Recognition of a Rhodospirillales STAS protein by a helical minibinder

The binder covers a patch of helices and loops on the sulfate transporter/anti-sigma-factor antagonist (STAS) protein from Rhodospirillales. The middle of this surface is largely nonpolar, while its rim offers charged side chains and backbone groups. A minibinder of 78 residues lays two helices across it. All structures and effects described here are predicted, and none comes from measurement.

Target sequence: MARAPTVVIGFTGAATIRQADDIARQLKQALESSDRIEVDCSGLTEVDVAFIQLILAACKSAEAAGKVLSLSAPAGGALLEILTICGAQDGSRAQFWLEGRTA

Starting binder sequence: SSLLKAFQALAKIFSEQTKEALEEKDKKEVKFLLKIYEILFLEILEEVEDEEEKKEITEIFQDVYGKYFLIYIEEFLN

Predicted structure:
């Protein structure tokens, strides 16, 4: 059986608490439209921990629905910086953030 | 305001995530979640200008963070 098509959702510019509603809606729509979701963070220039919380929530929603959510590439730039400050490398989802693996 | 609403929604998400991590006895994940919630609080206080909204955000933070921080100490450090 062929793999289901992957939906790629890209975030560019700022992903902060000011964009939280828009980010949440995009993540929800992607999860509703596909069984395989990739989140492309390569265009992010500003990130705060609201983005991290929303991605974690999306990971949980995907798991509950039997779906696969992953990053298109390992976290870098501003995202990696805030993840490092928060200690993501020591958390349960370190591979998700730092290696780009599925949730 | 929209920032207050966003913080309220994220506080709910934090509570759900932290309850689950505690049930799984995942000390590292609870520590991570407490850290990101603390940073969220500090970031939103810099963004919000209204003093009544700042007070409300602070009360939500103290209620939620304080509860889970004490549980973290009791579960993992004693």
């Amino acid at each position: 059986m062929a793999r289901a098509p992957t939906v790629v959702i890209g975030f560019t510019g700022a992903a902060t608490i000011r964009q939280a509603d828009d980010i949440a809606r995009q993540l929800k729509q992607a999860l509703e439209s596909s069984d395989r979701i990739e989140v492309d963070c390569s265009g992010l220039t500003e990130v705060d921990v609201a983005f991290i919380q929303l991605i974690l929530a999306a990971c949980k929603s995907a798991e509950a629905a039997g779906k696969v959510l992953s990053l298109s590439a390992p976290a870098g730039g501003a995202l990696l910086e805030i993840l490092t400050i928060c200690g993501a490398q020591d958390g349960s989802r370190a591979q998700f953030w730092l290696e780009g693996r599925t949730a | 305001s929209s920032l207050l609403k966003a913080f309220q929604a994220l506080a709910k998400i934090f509570s759900e995530q932290t309850k689950e991590a505690l049930e799984e006895k995942d000390k590292k994940e609870v520590k991570f979640l407490l850290k990101i919630y603390e940073i969220l609080f500090l970031e939103i206080l810099e963004e919000v200008e209204d003093e009544e909204e700042k007070k409300e955000i602070t009360e939500i933070f103290q209620d939620v963070y304080g509860k889970y921080f004490l549980i973290y100490i009791e579960e993992f450090l004693n």

The first mutant carries Ala6Asn, and its predicted interaction with the target benefits. In the binder's first helix, Ala6 simply rests against target Ile17. Asparagine keeps that contact, reaches target Ala20 and hydrogen-bonds to the Ile17 backbone. Its short amide probably suits a loop whose backbone is available as a partner. The substitution is kept.

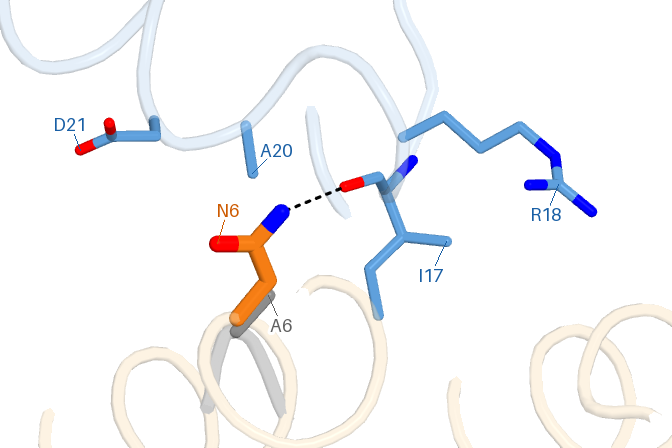
Ala6Asn, with the old side chain in gray, the new one in orange and target Ile17, Arg18, Ala20 and Asp21 in blue. Each close-up shows one of several predicted models, with close polar atoms joined by dashes; the text counts only contacts that most of the models share.

The binder bearing Ile44Thr and Glu47Leu, both in the second helix, is predicted to engage the target more tightly than the best design so far. Threonine preserves the contact with target Ile17, but leucine gives up a salt bridge to target Arg18 and only grazes that loop. Binder Glu43 also stops pressing against the like-charged target Asp48. The contacts do not clearly explain the gain, and both substitutions go forward.

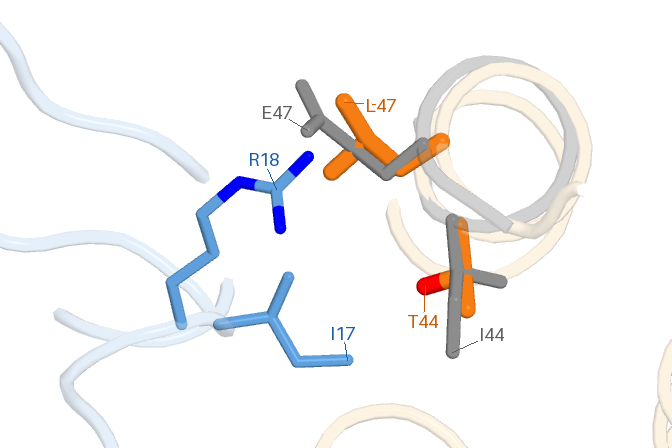
Ile44Thr and Glu47Leu beside target Ile17 and Arg18.

Against the best design so far, the mutant with Lys28Arg and Phe32Tyr is probably the weaker binder. Early in the second helix, arginine forms a salt bridge with target Asp90, but tyrosine loses the phenylalanine's contacts with target Ile52 and Leu56. Some contact with target Ser92 also disappears. A hydroxyl may be unwelcome on this nonpolar patch, although the two effects cannot be separated. Neither substitution is kept.

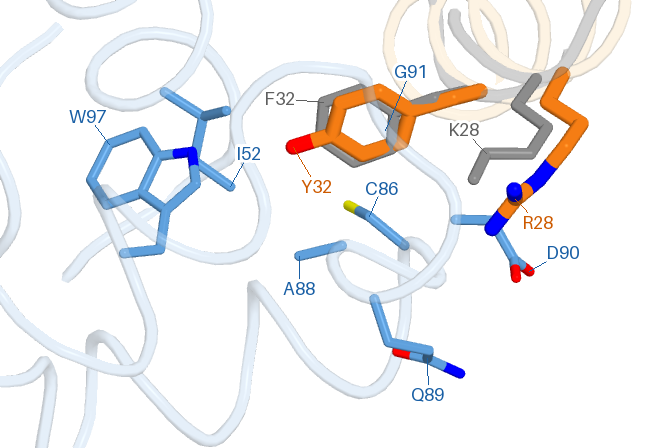
Lys28Arg and Phe32Tyr with target Ile52, Cys86, Ala88 and Asp90.

If Leu3Ala and Glu20Arg are made in the first helix, the best design so far is expected to remain much the better binder. Alanine is too short to replace leucine against target Ile17 and Arg18. Arginine removes a salt bridge to target Lys60 and puts a like charge nearby. Either change could account for the loss, and both are dropped.

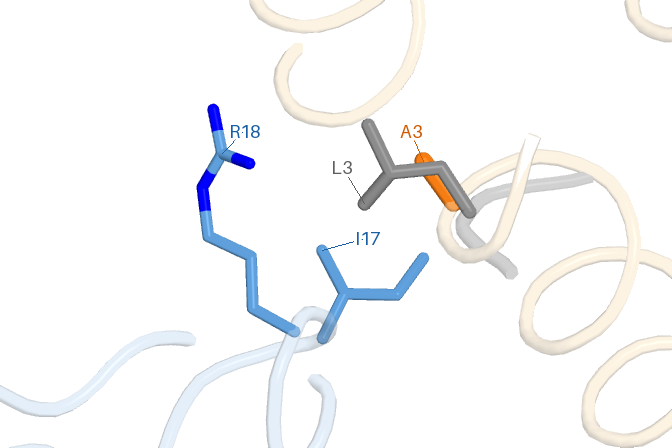
Leu3Ala beside target Ile17 and Arg18.

Modelling suggests that Leu40Gln with Glu43Phe greatly hinders recognition. In the second helix, Leu40 lies against target Ile17, Val49 and Ala50, whereas glutamine retains only Val49. Phenylalanine replaces a repulsion from target Asp48 with packing against Asp48 and Ile82. A polar amide in the nonpolar centre is a plausible cause, and the pair is discarded.

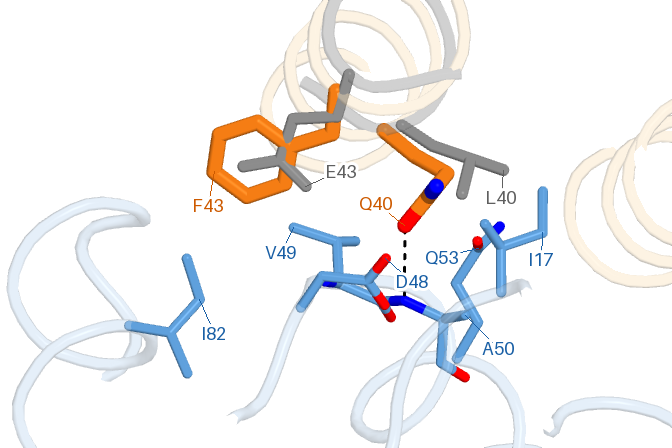
Leu40Gln and Glu43Phe with target Ile17, Asp48, Val49, Ala50 and Ile82.

With Glu43Asn alone, the computed interaction is essentially unaffected. Asparagine removes the negative charge near target Asp48 but hardly reaches that residue. The apparent repulsion therefore seems to cost little, and Glu43 stays.

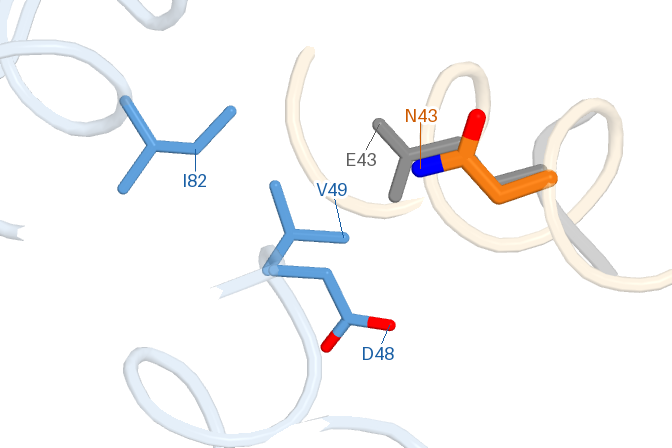
Glu43Asn near target Asp48, Val49 and Ile82.

The binder bearing Gln17Asn and Ile39Met is predicted to hold the target more tightly than the best design so far. In the first helix, the shorter asparagine loses a hydrogen bond to the backbone of target Gln53. In the second, methionine keeps the contact with target Val49 and extends to Cys86. The added packing may outweigh the lost hydrogen bonding, but neither substitution is tested alone. Both are retained.

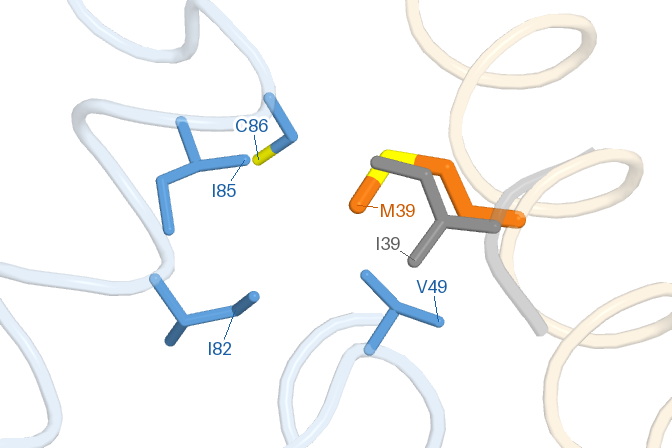
Ile39Met with target Val49, Ile82, Ile85 and Cys86.

Compared with that design, the mutant with Phe32Tyr and Thr44Val is probably a far weaker binder. Valine touches target Ile17 just as threonine does, though binder Phe7 loses its contact there. Tyrosine again parts from target Ile52 and Leu56. The repetition casts suspicion on the hydroxyl without isolating it, and both changes are rejected.

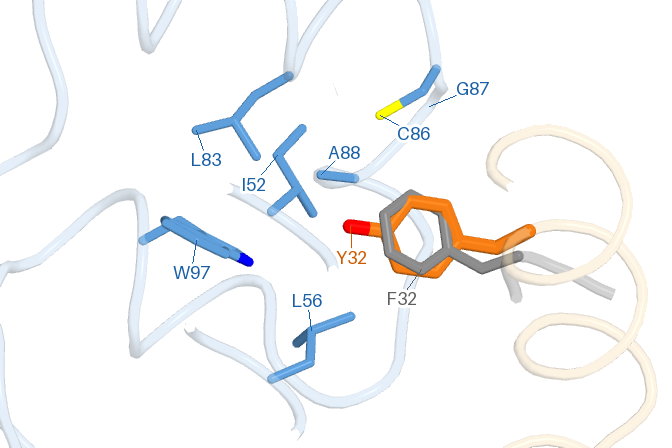
Phe32Tyr with target Ile52, Leu56, Cys86, Gly87 and Ala88.

If Phe32His and Tyr37Ala go ahead, the best design so far is predicted to stay ahead by a wide margin. Histidine keeps target Cys86 and Ala88 but loses Ile52, Leu56 and Gly87. Alanine removes only a glancing contact with target Gln53, although losing a large side chain could also unsettle the binder's fold. The polar ring may be poorly suited here, and neither change is adopted.

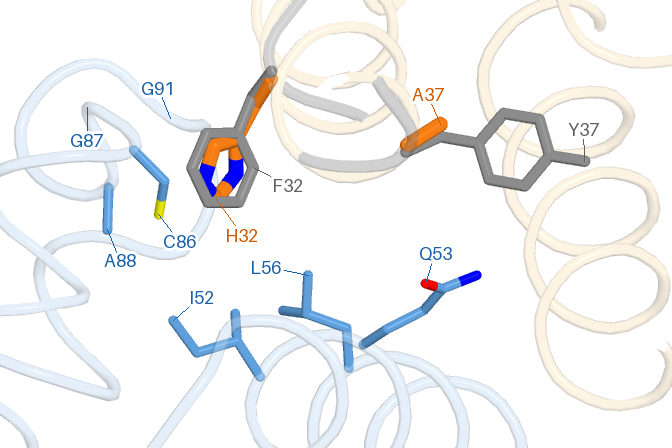
Phe32His and Tyr37Ala with target Ile52, Gln53, Leu56, Cys86 and Ala88.

The model suggests that Asn6Tyr with Glu43Ile severely impairs recognition. Tyrosine spreads over target Ile17, Ala20 and Asp21 but forfeits the backbone hydrogen bond, while isoleucine merely brushes target Asp48 and Val49. Binder Phe7 and Leu40 also lose touch with Ile17. The bulky ring may disturb the fit around this loop, though isoleucine could contribute. The pair is set aside.

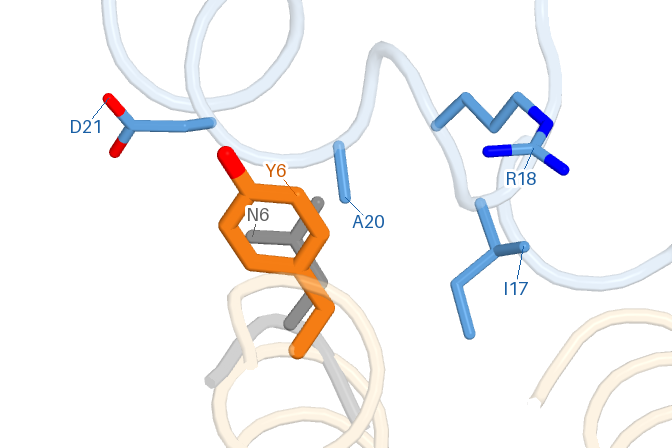
Asn6Tyr beside target Ile17, Arg18, Ala20 and Asp21.

For the mutant with Asp26Leu and Phe32Met, the predicted interaction is about unchanged. The binder's loop loses the hydrogen bond from Asp26 to target Ser92, while binder Glu29 gains one. Methionine covers target Cys86, Gly87 and Ala88 but misses Ile52 and Leu56. Tyrosine and histidine miss them too, so polarity may explain those mutants better than the lost contacts do. Asp26 and Phe32 remain.

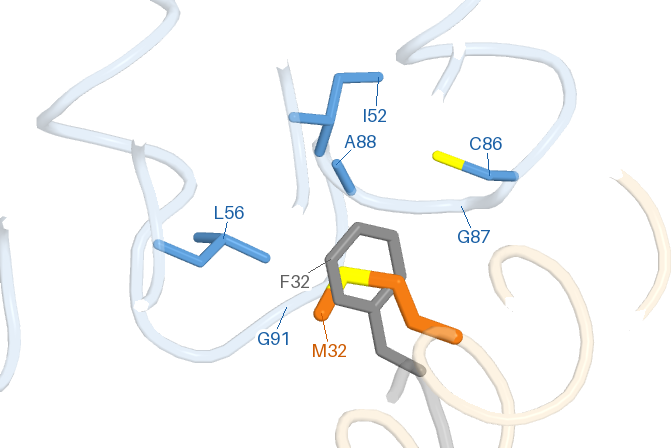
Phe32Met with target Ile52, Leu56, Cys86, Gly87 and Ala88.

The binder bearing Leu40Phe and Leu47Ile is expected to engage the target far less tightly than the best design so far. Phenylalanine keeps the leucine's partners and adds target Gln53, but binder Leu10 loses target Ile17. Position 47 remains marginal to the interface. The ring may crowd the centre despite its wider reach, and neither substitution is kept.

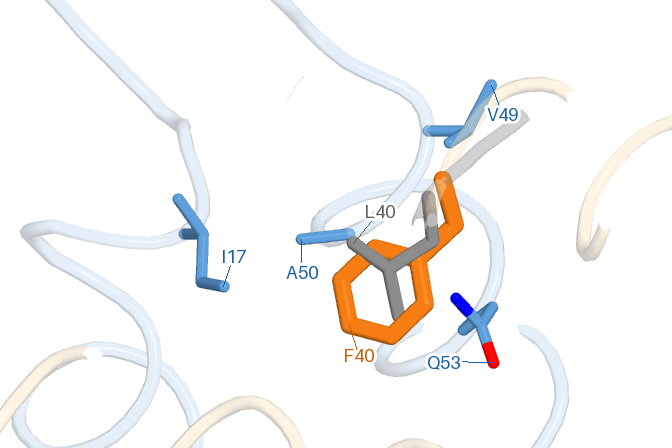
Leu40Phe among target Ile17, Val49, Ala50 and Gln53.

Relative to the best design so far, the mutant with Glu24Gln and Asp26Ala is predicted to be the weaker binder. Glutamine, late in the first helix, abandons a salt bridge to target Lys60, and alanine loses the hydrogen bond to target Ser92. Because the mutant containing Asp26Leu tolerates the latter loss, the salt bridge is the likelier cause. Both acids stay.

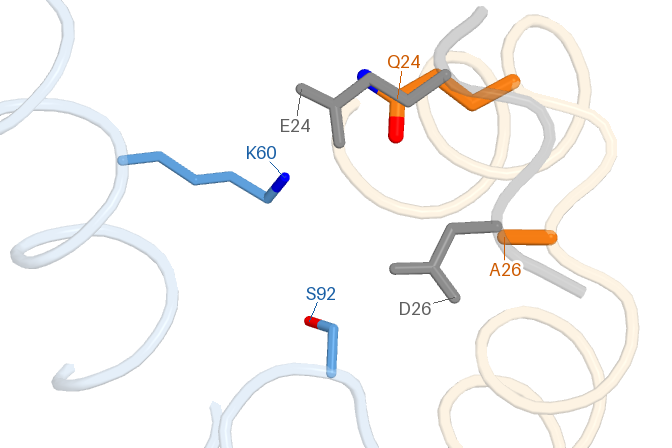
Glu24Gln and Asp26Ala with target Lys60 and Ser92.

If Glu29Lys and Met39Gln are introduced, the best design so far remains much the stronger binder in the model. Glu29 lies against target Ser92, and Met39 against target Val49 and Cys86. Neither replacement keeps a steady contact, and the binder sits differently on the target. Charge reversal, the loss of a nonpolar side chain or both may be responsible. The mutant is discarded.

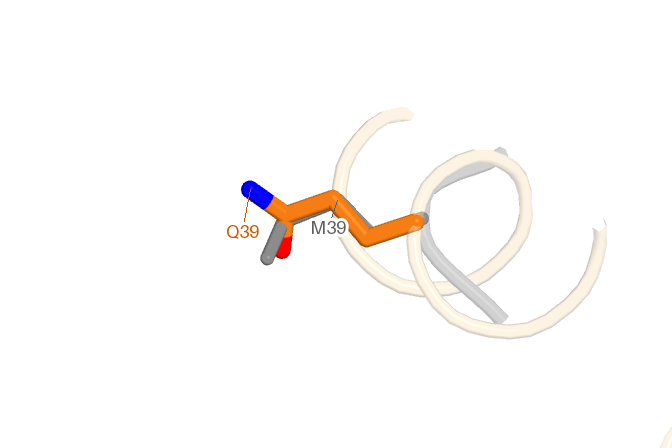
Met39Gln, with the previous binder overlaid on the new pose and no target residue near enough to draw.

Modelling suggests that Ala9Leu with Leu10Met enhances recognition. In the first helix, leucine reaches target Ala20, where alanine has no lasting contact. Methionine exchanges target Ile17 for Ala20, keeps Ala50, Gln53 and Leu54, and makes a backbone hydrogen bond with Gln53. Binder Asn6 and Asn17 gain hydrogen bonds to the backbones of target Arg18 and Gln53, respectively. The longer side chains appear jointly to seat the helix better, and both are kept.

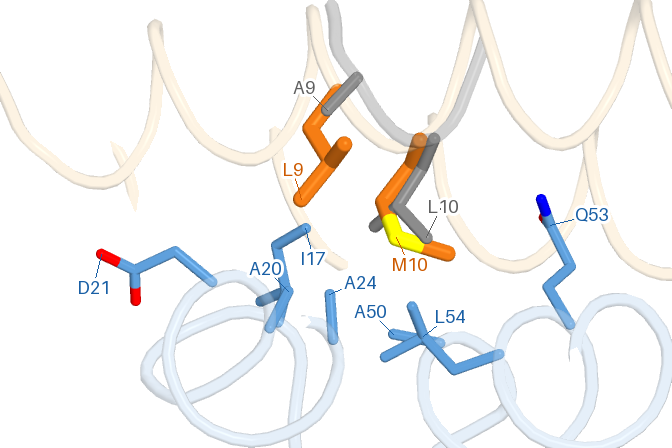
Ala9Leu and Leu10Met with target Ile17, Ala20, Ala50, Gln53 and Leu54.

With Glu20Asp and Glu24Asp, the modelled interaction is much the same. Position 20 still lies against target Lys60, and position 24 still forms the salt bridge. The flexible lysine probably accommodates either length of acid. The glutamates are retained.

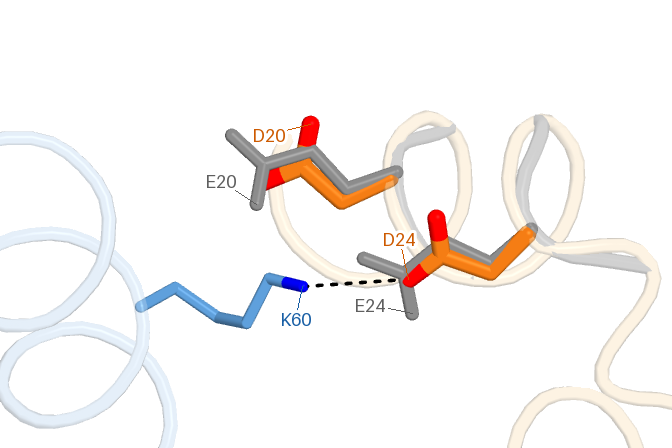
Glu20Asp and Glu24Asp beside target Lys60.

The binder bearing Leu3Ala and Glu29Tyr is predicted to hold the target much less tightly than the best design so far. Alanine loses the contacts with target Ile17 and Arg18. Tyrosine trades a hydrogen bond to the backbone of target Ser92 for packing against Leu56 and Arg93. Both mutants containing Leu3Ala fare badly, which implicates the missing leucine without proving its role. Neither change is adopted.

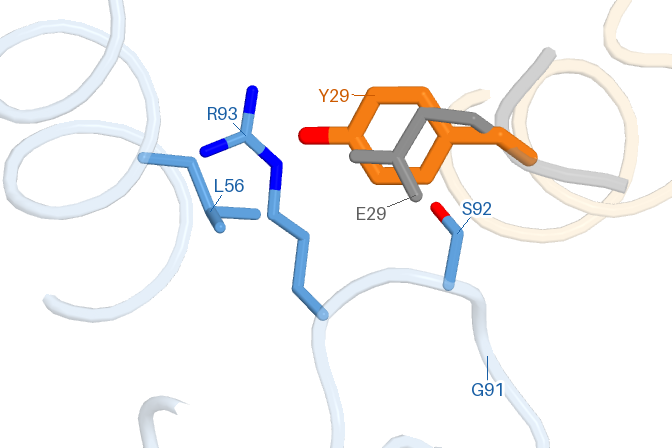
Glu29Tyr with target Leu56, Gly91, Ser92 and Arg93.

The best design overall carries Ala6Asn, Ala9Leu, Leu10Met, Gln17Asn, Ile39Met, Ile44Thr and Glu47Leu. It is predicted to bind far better than the starting design, and its interface is modelled with confidence.

Final binder sequence: SSLLKNFQLMAKIFSENTKEALEEKDKKEVKFLLKIYEMLFLETLELVEDEEEKKEITEIFQDVYGKYFLIYIEEFLN

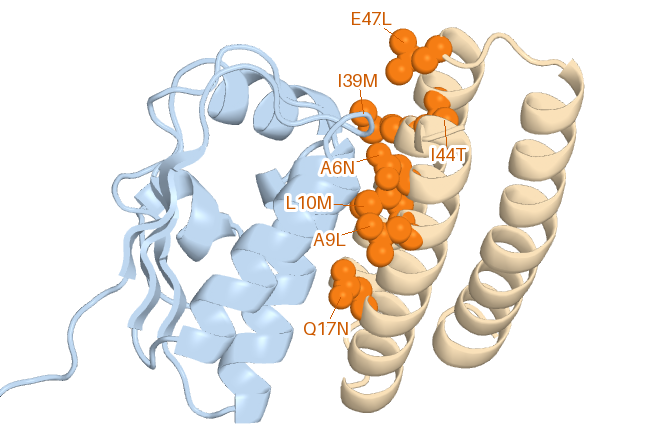
The final complex, with the target in pale blue, the binder in pale orange and the substituted side chains as orange spheres.

Against this target, the predictions favor a nonpolar centre of well-fitted side chains. Binder Leu9 and Met10 together cover target Ala20, Ala50 and Leu54, while binder Ile36, Met39 and Leu40 surround target Val49. Position 32 suits phenylalanine, or apparently methionine, beside target Cys86, and binder Leu3 covers target Ile17 and Arg18. Around this centre, the favored design places short amides at positions 6 and 17 against the target backbone, an acid at 24 beside target Lys60, and Glu29 against target Ser92.

Since most substitutions come in pairs, the cautions are inferences. The predictions argue against polar replacements at binder positions 32, 39 and 40, aromatic bulk at 6 and 40, shortening Leu3, neutralizing position 24, and positive charge at 20 or 29.